The target is the sulfurtransferase complex subunit TusB from Paraglaciecola.

Target sequence: MILHKLSASPFTSTSLIDCLKRAVTTDKILLTQDAIYTCQLKNAEDLLAPFAPIYCINDDLIARGIKLNQQLYQAVDYAHFVELSLTCKQVISW

Starting nanobody, numbered sequentially along the chain: QVQLQESGGGLVQAGGSLRLSCAASGSIFSLNKVGWYRQAPGKQREFVAISYKNLITYAGSVKGRFTISRDNAKNTVYLQMNSLEPEDTAVYYCNVHRGFRDYWGQGTQVTVSA

Predicted starting complex, target first:
Amino acid sequence: MILHKLSASPFTSTSLIDCLKRAVTTDKILLTQDAIYTCQLKNAEDLLAPFAPIYCINDDLIARGIKLNQQLYQAVDYAHFVELSLTCKQVISW
Amino acid sequence: QVQLQESGGGLVQAGGSLRLSCAASGSIFSLNKVGWYRQAPGKQREFVAISYKNLITYAGSVKGRFTISRDNAKNTVYLQMNSLEPEDTAVYYCNVHRGFRDYWGQGTQVTVSA
């Protein structure tokens, strides 16, 4: 089980698509910084449903004024991020 | 800790049906994400069906033929498999996400004869 950490916007980068090509459905996905804008993709549910819940850093959501669809996403703080990383074999940054 | 026990596997003719069950022990609140996976001999384990809240996702090869469901009161996950094909022959595994951990059953063999 791998934690995939994304930081680039899906509107300006292919990192989300590249990540999803390699991820398996038991892996965890964490959105940080501009990757939070993934929640604004019109096809996000089709792409991400098998990987749900999609974790989002709460501070980055607040900074951008973004509210989550609770059916797909889960907000996490730093303590949750540490716990996620400890339960995974490795963390890959994209 | 969650323990998972699959049942309902067996030998069935092509075109037939089976219903797999996965009984979970432990707290039922951890059944928010449940899934079925399968592994054929010499192949990698692949997802079959995943249920998270209102989201249900099927592998393309089983869509329309298989249905995942659950009964939280009975702490049980189901996979209804219809129109079975020889290519569906595999060991089927139940998977549950609880907190940040994955739990797996031991698997149940499904064999579909031509």

All structures and outcomes here are predicted by a model, and none has been measured in an experiment.

Problem: Tyr52, in the binder's CDR2, rests against the target's Ala52 and Pro53. What does the mutation Tyr52Thr do?

Solution: The variant is far less likely to bind, by the model, which cannot place it on the target with confidence. Losing the ring is an obvious suspect, but without a reliable structure the cause stays open.

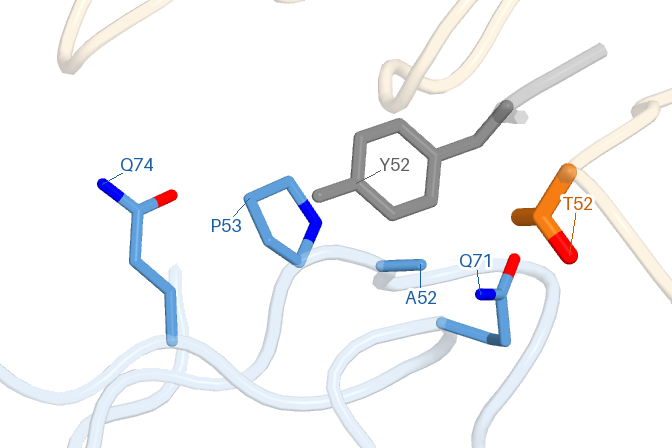
Tyr52Thr near the target's Ala52 and Pro53, with the old side chain in gray, the new one in orange and target residues in blue. Here and below, any dashes link polar atoms that lie close in one sampled model; the text goes by what most predictions agree on, which may be fewer bonds.

Problem: The binder's Thr57, also in CDR2, only grazes the target's Ala49. How does the much bulkier Thr57Trp fare?

Solution: Predicted binding is essentially unchanged, so the starting sequence remains the working design. Tryptophan lies against the target's Ala49 and Leu72, and the binder's Leu55 reaches the target's Gln71. There seems to be room for bulk, but no reward for it.

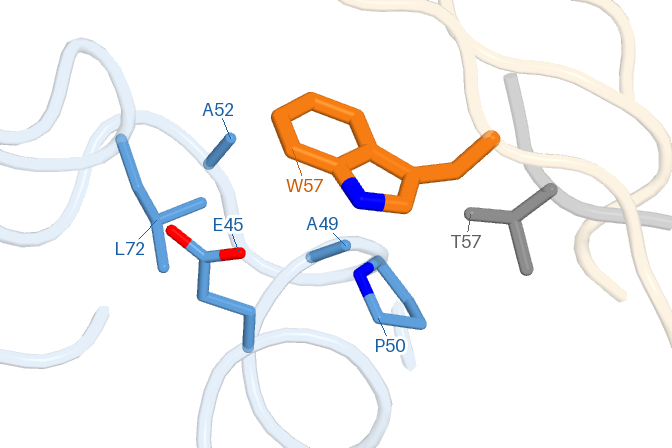
Thr57Trp with the target's Ala49, Pro50 and Leu72.

Problem: What if Tyr52Val replaces the ring over the target's Ala52 and Pro53 with a small nonpolar branch?

Solution: The mutation is predicted to be tolerated, with no gain to keep. Valine only brushes the target's Ala52 and Gln71, while the binder's Lys33 picks up the contact with Pro53. The ring is therefore dispensable. Threonine has nearly the same shape, so its hydroxyl may have been the trouble, though the contacts do not settle this.

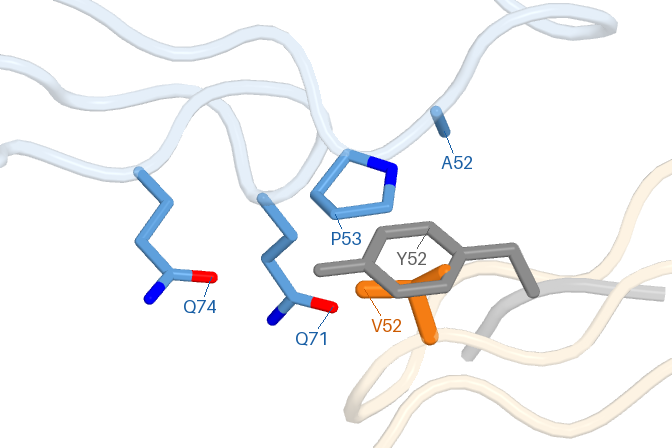
Tyr52Val with the target's Ala52, Pro53 and Gln71.

Problem: Arg101, in the binder's CDR3, has no lasting contact with the target. Does Arg101Tyr matter?

Solution: It is predicted to be advantageous, and the variant becomes the working design. Tyrosine settles against the target's helical Thr87. The binder's Lys33 gains a hydrogen bond to the backbone of the target's Pro50, and the binder's Asp102 meets the target's Met1. The benefit may owe as much to removing an unpartnered positive charge as to anything the ring adds.

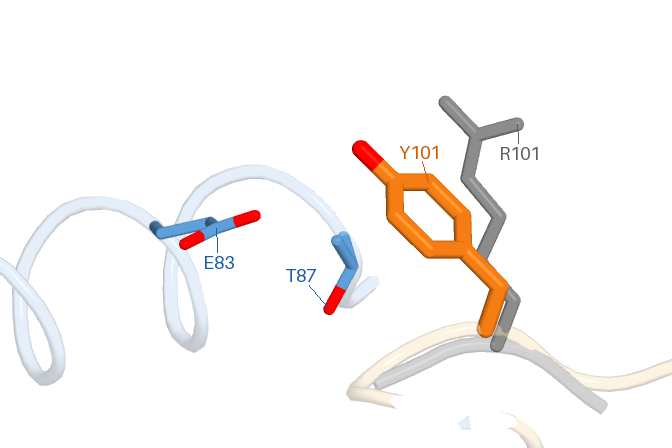
Arg101Tyr with the target's Glu83 and Thr87.

Problem: The binder's Tyr52 still covers the target's Ala52 and Pro53. What happens with the long, charged side chain of Tyr52Arg?

Solution: This variant scores below the working design. Arginine keeps the Pro53 contact and donates hydrogen bonds to the backbone of the target's Gln70 and Gln71. However, the binder's Lys33 loses its bond to the target's Pro50 and its contact with Ala52, and the binder's Tyr37 loses a bond to the target's Thr25. In this setting, the losses appear to outweigh the gains.

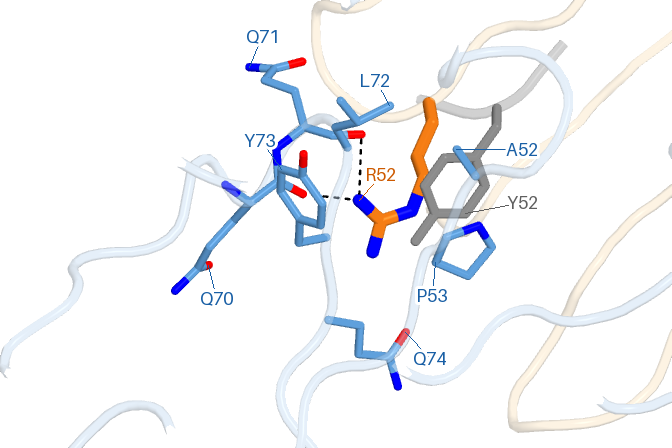
Tyr52Arg with the target's Pro53 and the stretch from Gln70 to Gln74.

Problem: In the working design, the binder's Thr57 touches the target's Pro50. What follows when Thr57Ser removes its methyl group?

Solution: Predicted binding is reduced. Serine makes only a glancing contact with the target's Ala49, and the binder's Lys33 and Tyr37 give up the same interactions as in the previous variant. The methyl group probably helps cover the nonpolar patch formed by the target's Ala49 and Pro50.

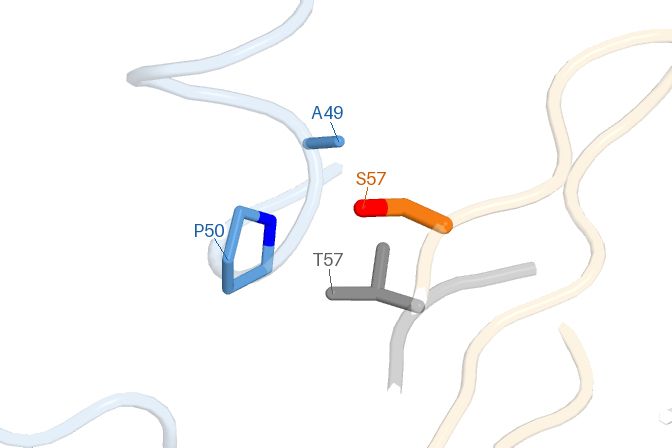
Thr57Ser with the target's Ala49 and Pro50.

Problem: Phe100, in the binder's CDR3, nestles among the target's Tyr55, His80, Glu83 and Leu84, and its backbone hydrogen-bonds to Thr87. What is the effect of Phe100Leu?

Solution: The mutation is predicted to be severely damaging. Leucine still touches the target's Tyr55, His80 and Glu83, but the Leu84 contact and the Thr87 bond are gone, and the binder's Lys33 lets go of the target's Pro50 and Ala52. A broad, flat ring likely fills this site between strand and helix in a way that leucine cannot.

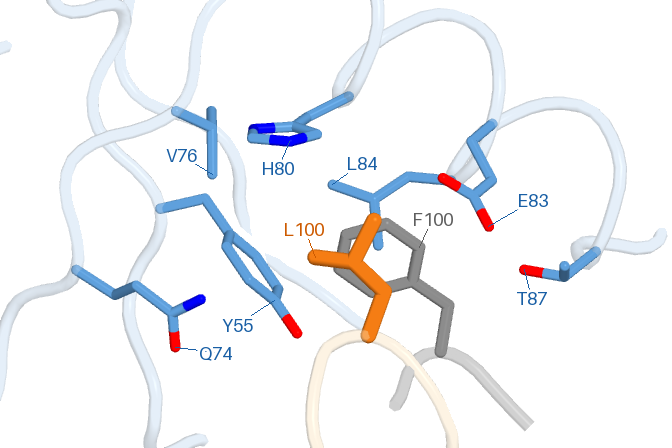
Phe100Leu with the target's Tyr55, His80, Glu83, Leu84 and Thr87.

Problem: Ile50, in the binder's CDR2, spans the target's Thr25 and Pro50. How does its isomer behave in Ile50Leu?

Solution: The variant is less likely to bind, by the model. Leucine retains the target's Pro50 but not Thr25, and the binder's Lys33 loses its bond to the Pro50 backbone. Since size and hydrophobicity hardly change, the position of the branch probably determines the fit.

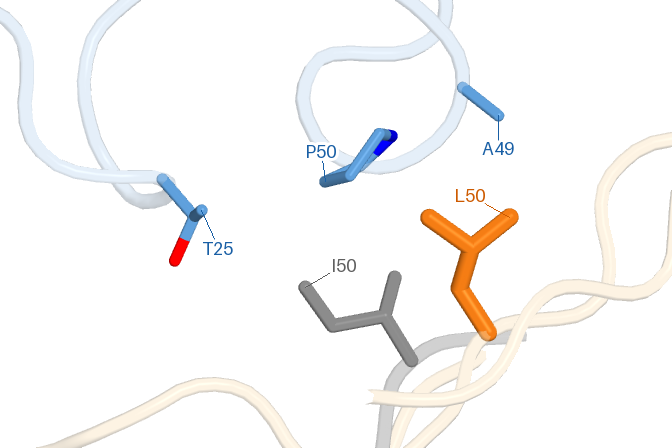
Ile50Leu with the target's Thr25, Ala49 and Pro50.

Problem: Lys53, in the binder's CDR2, lies along the target's Gln71 and hydrogen-bonds to the backbone of Gln70. What does shortening it with Lys53Ser do?

Solution: The change is predicted to be harmful. Serine touches and hydrogen-bonds to the target's Gln71, but the Gln70 bond disappears. The binder's Lys33 also loses its bond to the target's Pro50, and the binder's Ile50 parts from the target's Thr25. Serine may be too small to hold this loop as well as lysine does.

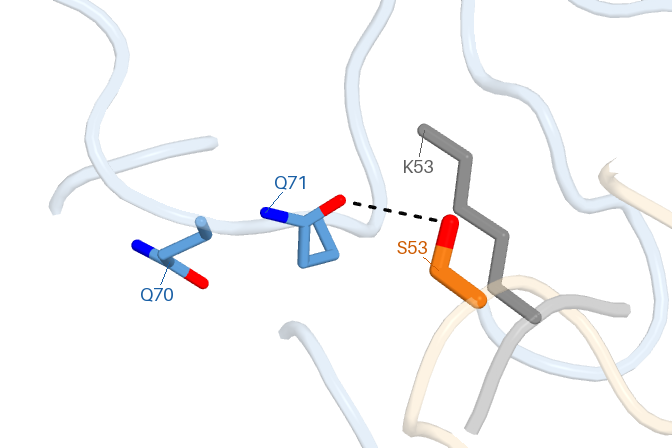
Lys53Ser with the target's Gln70 and Gln71.

Problem: His97, in the binder's CDR3, hydrogen-bonds to the target's Lys28. What comes of His97Leu, whose side chain cannot form such a bond?

Solution: Predicted binding is improved, and Leu97 joins Tyr101 in the working design. Leucine leans on the target's Pro53, while the target's Lys28 bonds to the backbone of the binder's Phe100 instead. The binder's Phe47 and Thr57 gain contacts with the target's Pro50 and Ala49, respectively. A nonpolar partner for Pro53 plausibly helps, with Lys28 still satisfied. The bonds from the binder's Lys33 to the target's Pro50 and from the binder's Tyr37 to the target's Thr25 vanish here too, so their loss alone cannot explain the earlier setbacks.

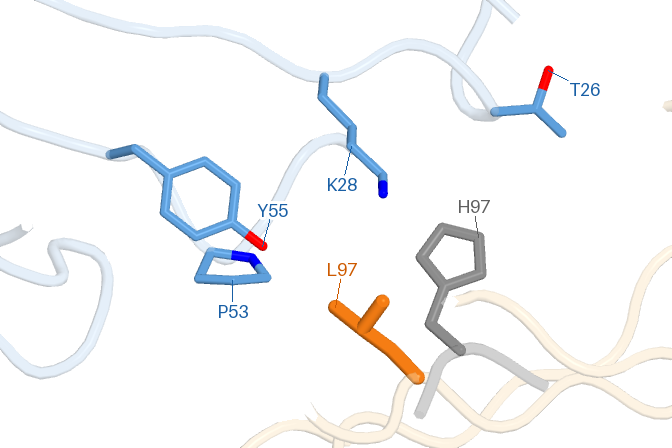
His97Leu with the target's Lys28, Pro53 and Tyr55.

Problem: The binder's Lys53 now contacts only the target's Gln71. How does Lys53Asn compare?

Solution: It is predicted to be harmless but no better, so lysine stays. Asparagine maintains the Gln71 contact, and the binder's Tyr52 extends to the target's Gln71 and Leu72. The positive charge seems unnecessary. Asparagine's greater size may explain why it fares better than serine, although serine was tried when lysine still had a Gln70 bond to lose.

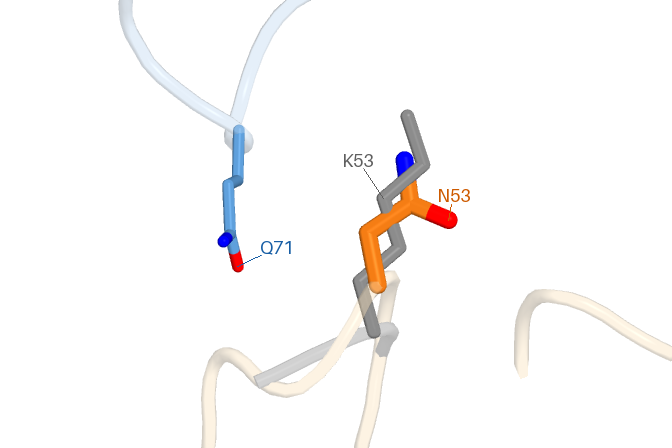
Lys53Asn with the target's Gln71.

Problem: Ser30, in the binder's CDR1, makes no persistent contact with the target. What does the extra flexibility of Ser30Gly bring?

Solution: The variant scores level with the working design and is not kept. Glycine makes no lasting contact either. The binder's Tyr52 gains the target's Leu72, and the binder's Phe100 loses its backbone bond to the target's Thr87. Position 30 is probably too far from the target to matter much.

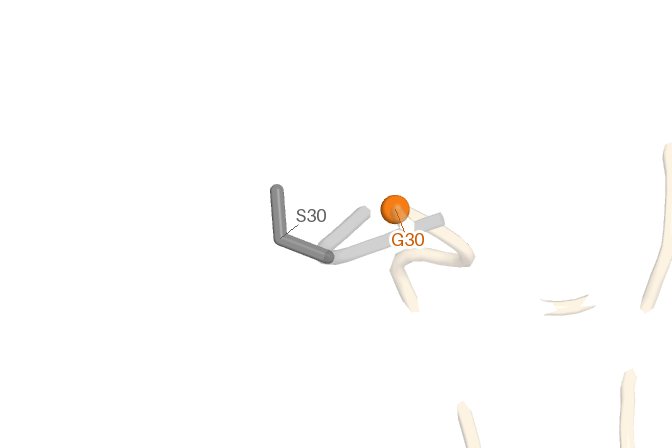
Ser30Gly, with no target residue near enough to be drawn.

Problem: Asn54, in the binder's CDR2, sits against the target's Gln71. What does Asn54Thr change?

Solution: Predicted binding stays about the same, and asparagine is retained. Threonine keeps the contact and hydrogen-bonds to Gln71 through both backbone and side chain, while the binder's Asp102 leaves the target's Met1. Added hydrogen bonds may earn little where water could serve as a partner just as well.

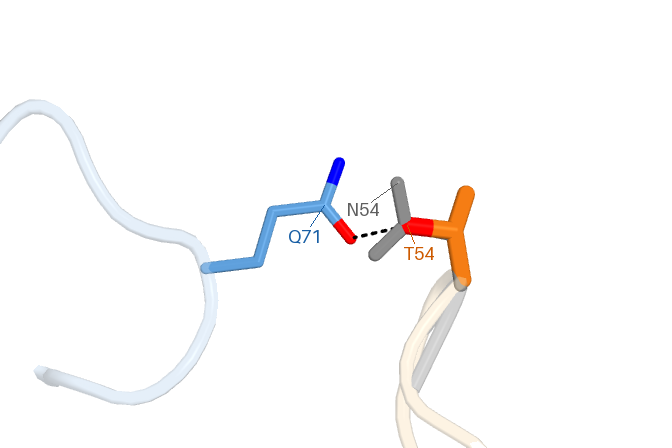
Asn54Thr with the target's Gln71.

Problem: The binder's Tyr101 lies across the target's Glu83 and Thr87. What is the result of Tyr101Thr?

Solution: The mutation is predicted to be tolerated, though with no advantage, so tyrosine stays. Threonine merely skims the target's Lys28 and Thr87. The ring's contacts thus look optional, which suggests that the earlier gain came largely from removing arginine, perhaps because its charge sat near the target's Lys28.

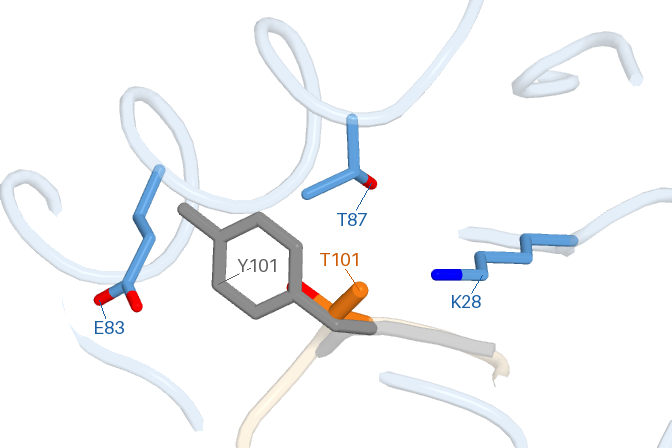
Tyr101Thr with the target's Lys28, Glu83 and Thr87.

Problem: With Leu97 in the working design, the binder's Tyr52 still rests on the target's Ala52 and Pro53. How does Tyr52Arg fare in this background?

Solution: This time the variant is more likely to bind, by the model, and it becomes the working design. Arginine touches the target's Pro53 and hydrogen-bonds to the backbone of Gln70, Gln71 and now Tyr73, an arrangement well suited to its fan of hydrogen-bond donors. The binder's Asn32 gains a bond to the target's Gln74, although the binder's Lys33 and Phe100 lose bonds to the target's Ala52 and Thr87, respectively.

Only His97Leu separates this variant from the earlier one with Arg52. Leu97 may seat the binder so that arginine reaches further along the target's backbone, and some of the bonds that arginine displaced before are already gone.

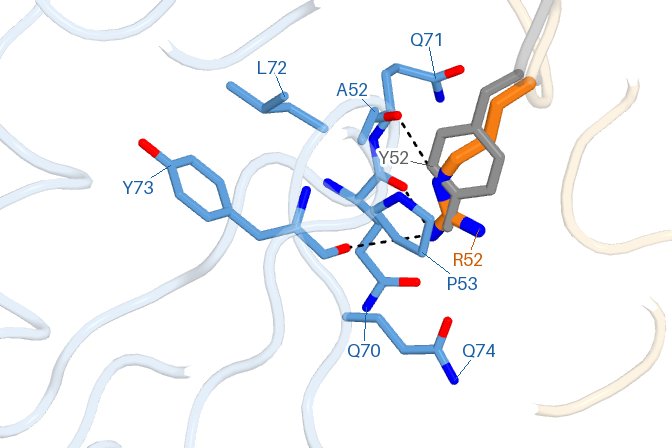
Tyr52Arg with the target's Pro53, Gln70, Gln71, Tyr73 and Gln74.

Problem: The binder's Arg52 touches the target's Pro53 and bonds to the backbone of Gln70, Gln71 and Tyr73. What happens when Arg52Phe brings back a ring?

Solution: Predicted binding drops, and arginine stays. Phenylalanine covers the target's Ala52 and Pro53 much as tyrosine did, but its side chain donates no hydrogen bonds. The binder's Leu55 and Tyr101 also lose contact with the target's Gln71 and Glu83, respectively. This supports the inference that arginine's advantage lies in its bonds to the backbone.

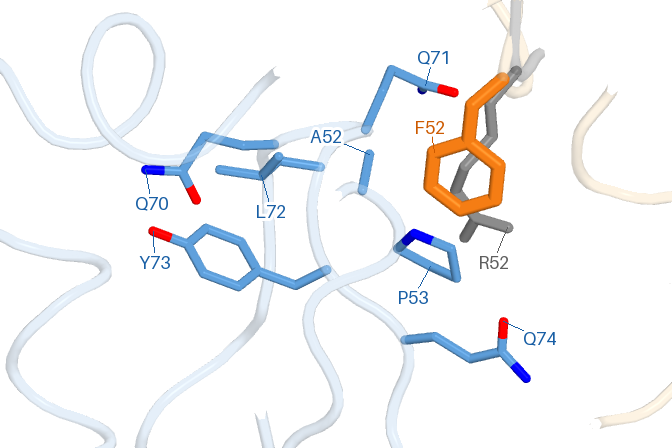
Arg52Phe with the target's Ala52, Pro53, Gln70, Gln71 and Tyr73.

Problem: The binder's Thr57 now rests against the target's Ala49. What does the negative charge of Thr57Asp do?

Solution: The variant scores far below the working design, and the model finds no dependable arrangement for the complex. A carboxylate is probably costly against the nonpolar surface of the target's Ala49 and Pro50. That would fit with tryptophan being tolerated and serine falling short.

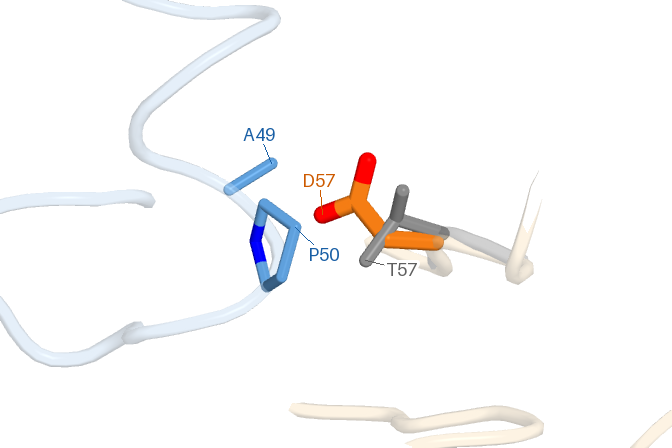
Thr57Asp laid onto the earlier design's pose, with the target's Ala49 and Pro50.

Problem: The binder's Asn54 hydrogen-bonds to the target's Gln71 through its own backbone. What is the effect of Asn54His?

Solution: The change is predicted to be neutral and is not carried forward. Histidine preserves the backbone bond and also rests against Gln71. With asparagine, threonine and histidine behaving alike, the side chain seems to matter little.

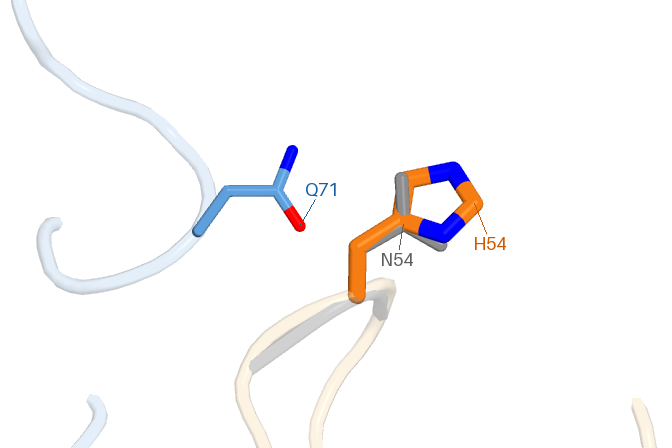
Asn54His with the target's Gln71.

The best design overall carries Tyr52Arg/His97Leu/Arg101Tyr. It is far more likely to bind than the starting nanobody, by the model, and its interface is predicted with confidence.

Final sequence: QVQLQESGGGLVQAGGSLRLSCAASGSIFSLNKVGWYRQAPGKQREFVAISRKNLITYAGSVKGRFTISRDNAKNTVYLQMNSLEPEDTAVYYCNVLRGFYDYWGQGTQVTVSA

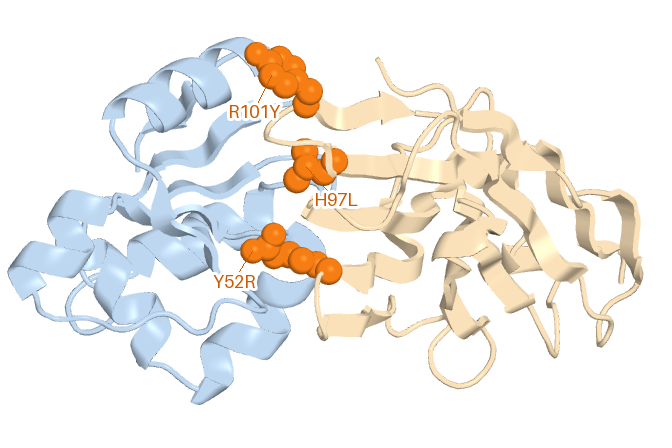
The whole final complex, with the target in pale blue, the binder in pale orange and the side chains that differ from the start as orange spheres.

Against TusB, the predictions favor an aromatic anchor at binder position 100, where phenylalanine sits among the target's Tyr55, Val76, His80, Glu83 and Leu84. They favor a nonpolar leucine at 97 against the target's Pro53 and, with that in place, arginine at 52 bonding to the backbone of the target's Gln70, Gln71 and Tyr73. Isoleucine at 50 and an uncharged side chain with some nonpolar surface at 57 suit the target's Ala49 and Pro50. In the model, the binder's framework residues Tyr37, Phe47 and Trp104 also cover the target's Thr25 and Thr26, and the binder's Asp102 forms a salt bridge with the target's Lys28, though none of these was varied.

The predictions leave more freedom at binder positions 30 and 54, accept lysine or asparagine at 53, and accept tyrosine or threonine at 101. They disfavor leucine at 50 or 100, threonine at 52, serine at 53 or 57, aspartate at 57 and arginine at 101. Extra contacts alone do not guarantee better predicted binding, and a mutation that scores poorly in one background can be favored once another part of the interface has changed.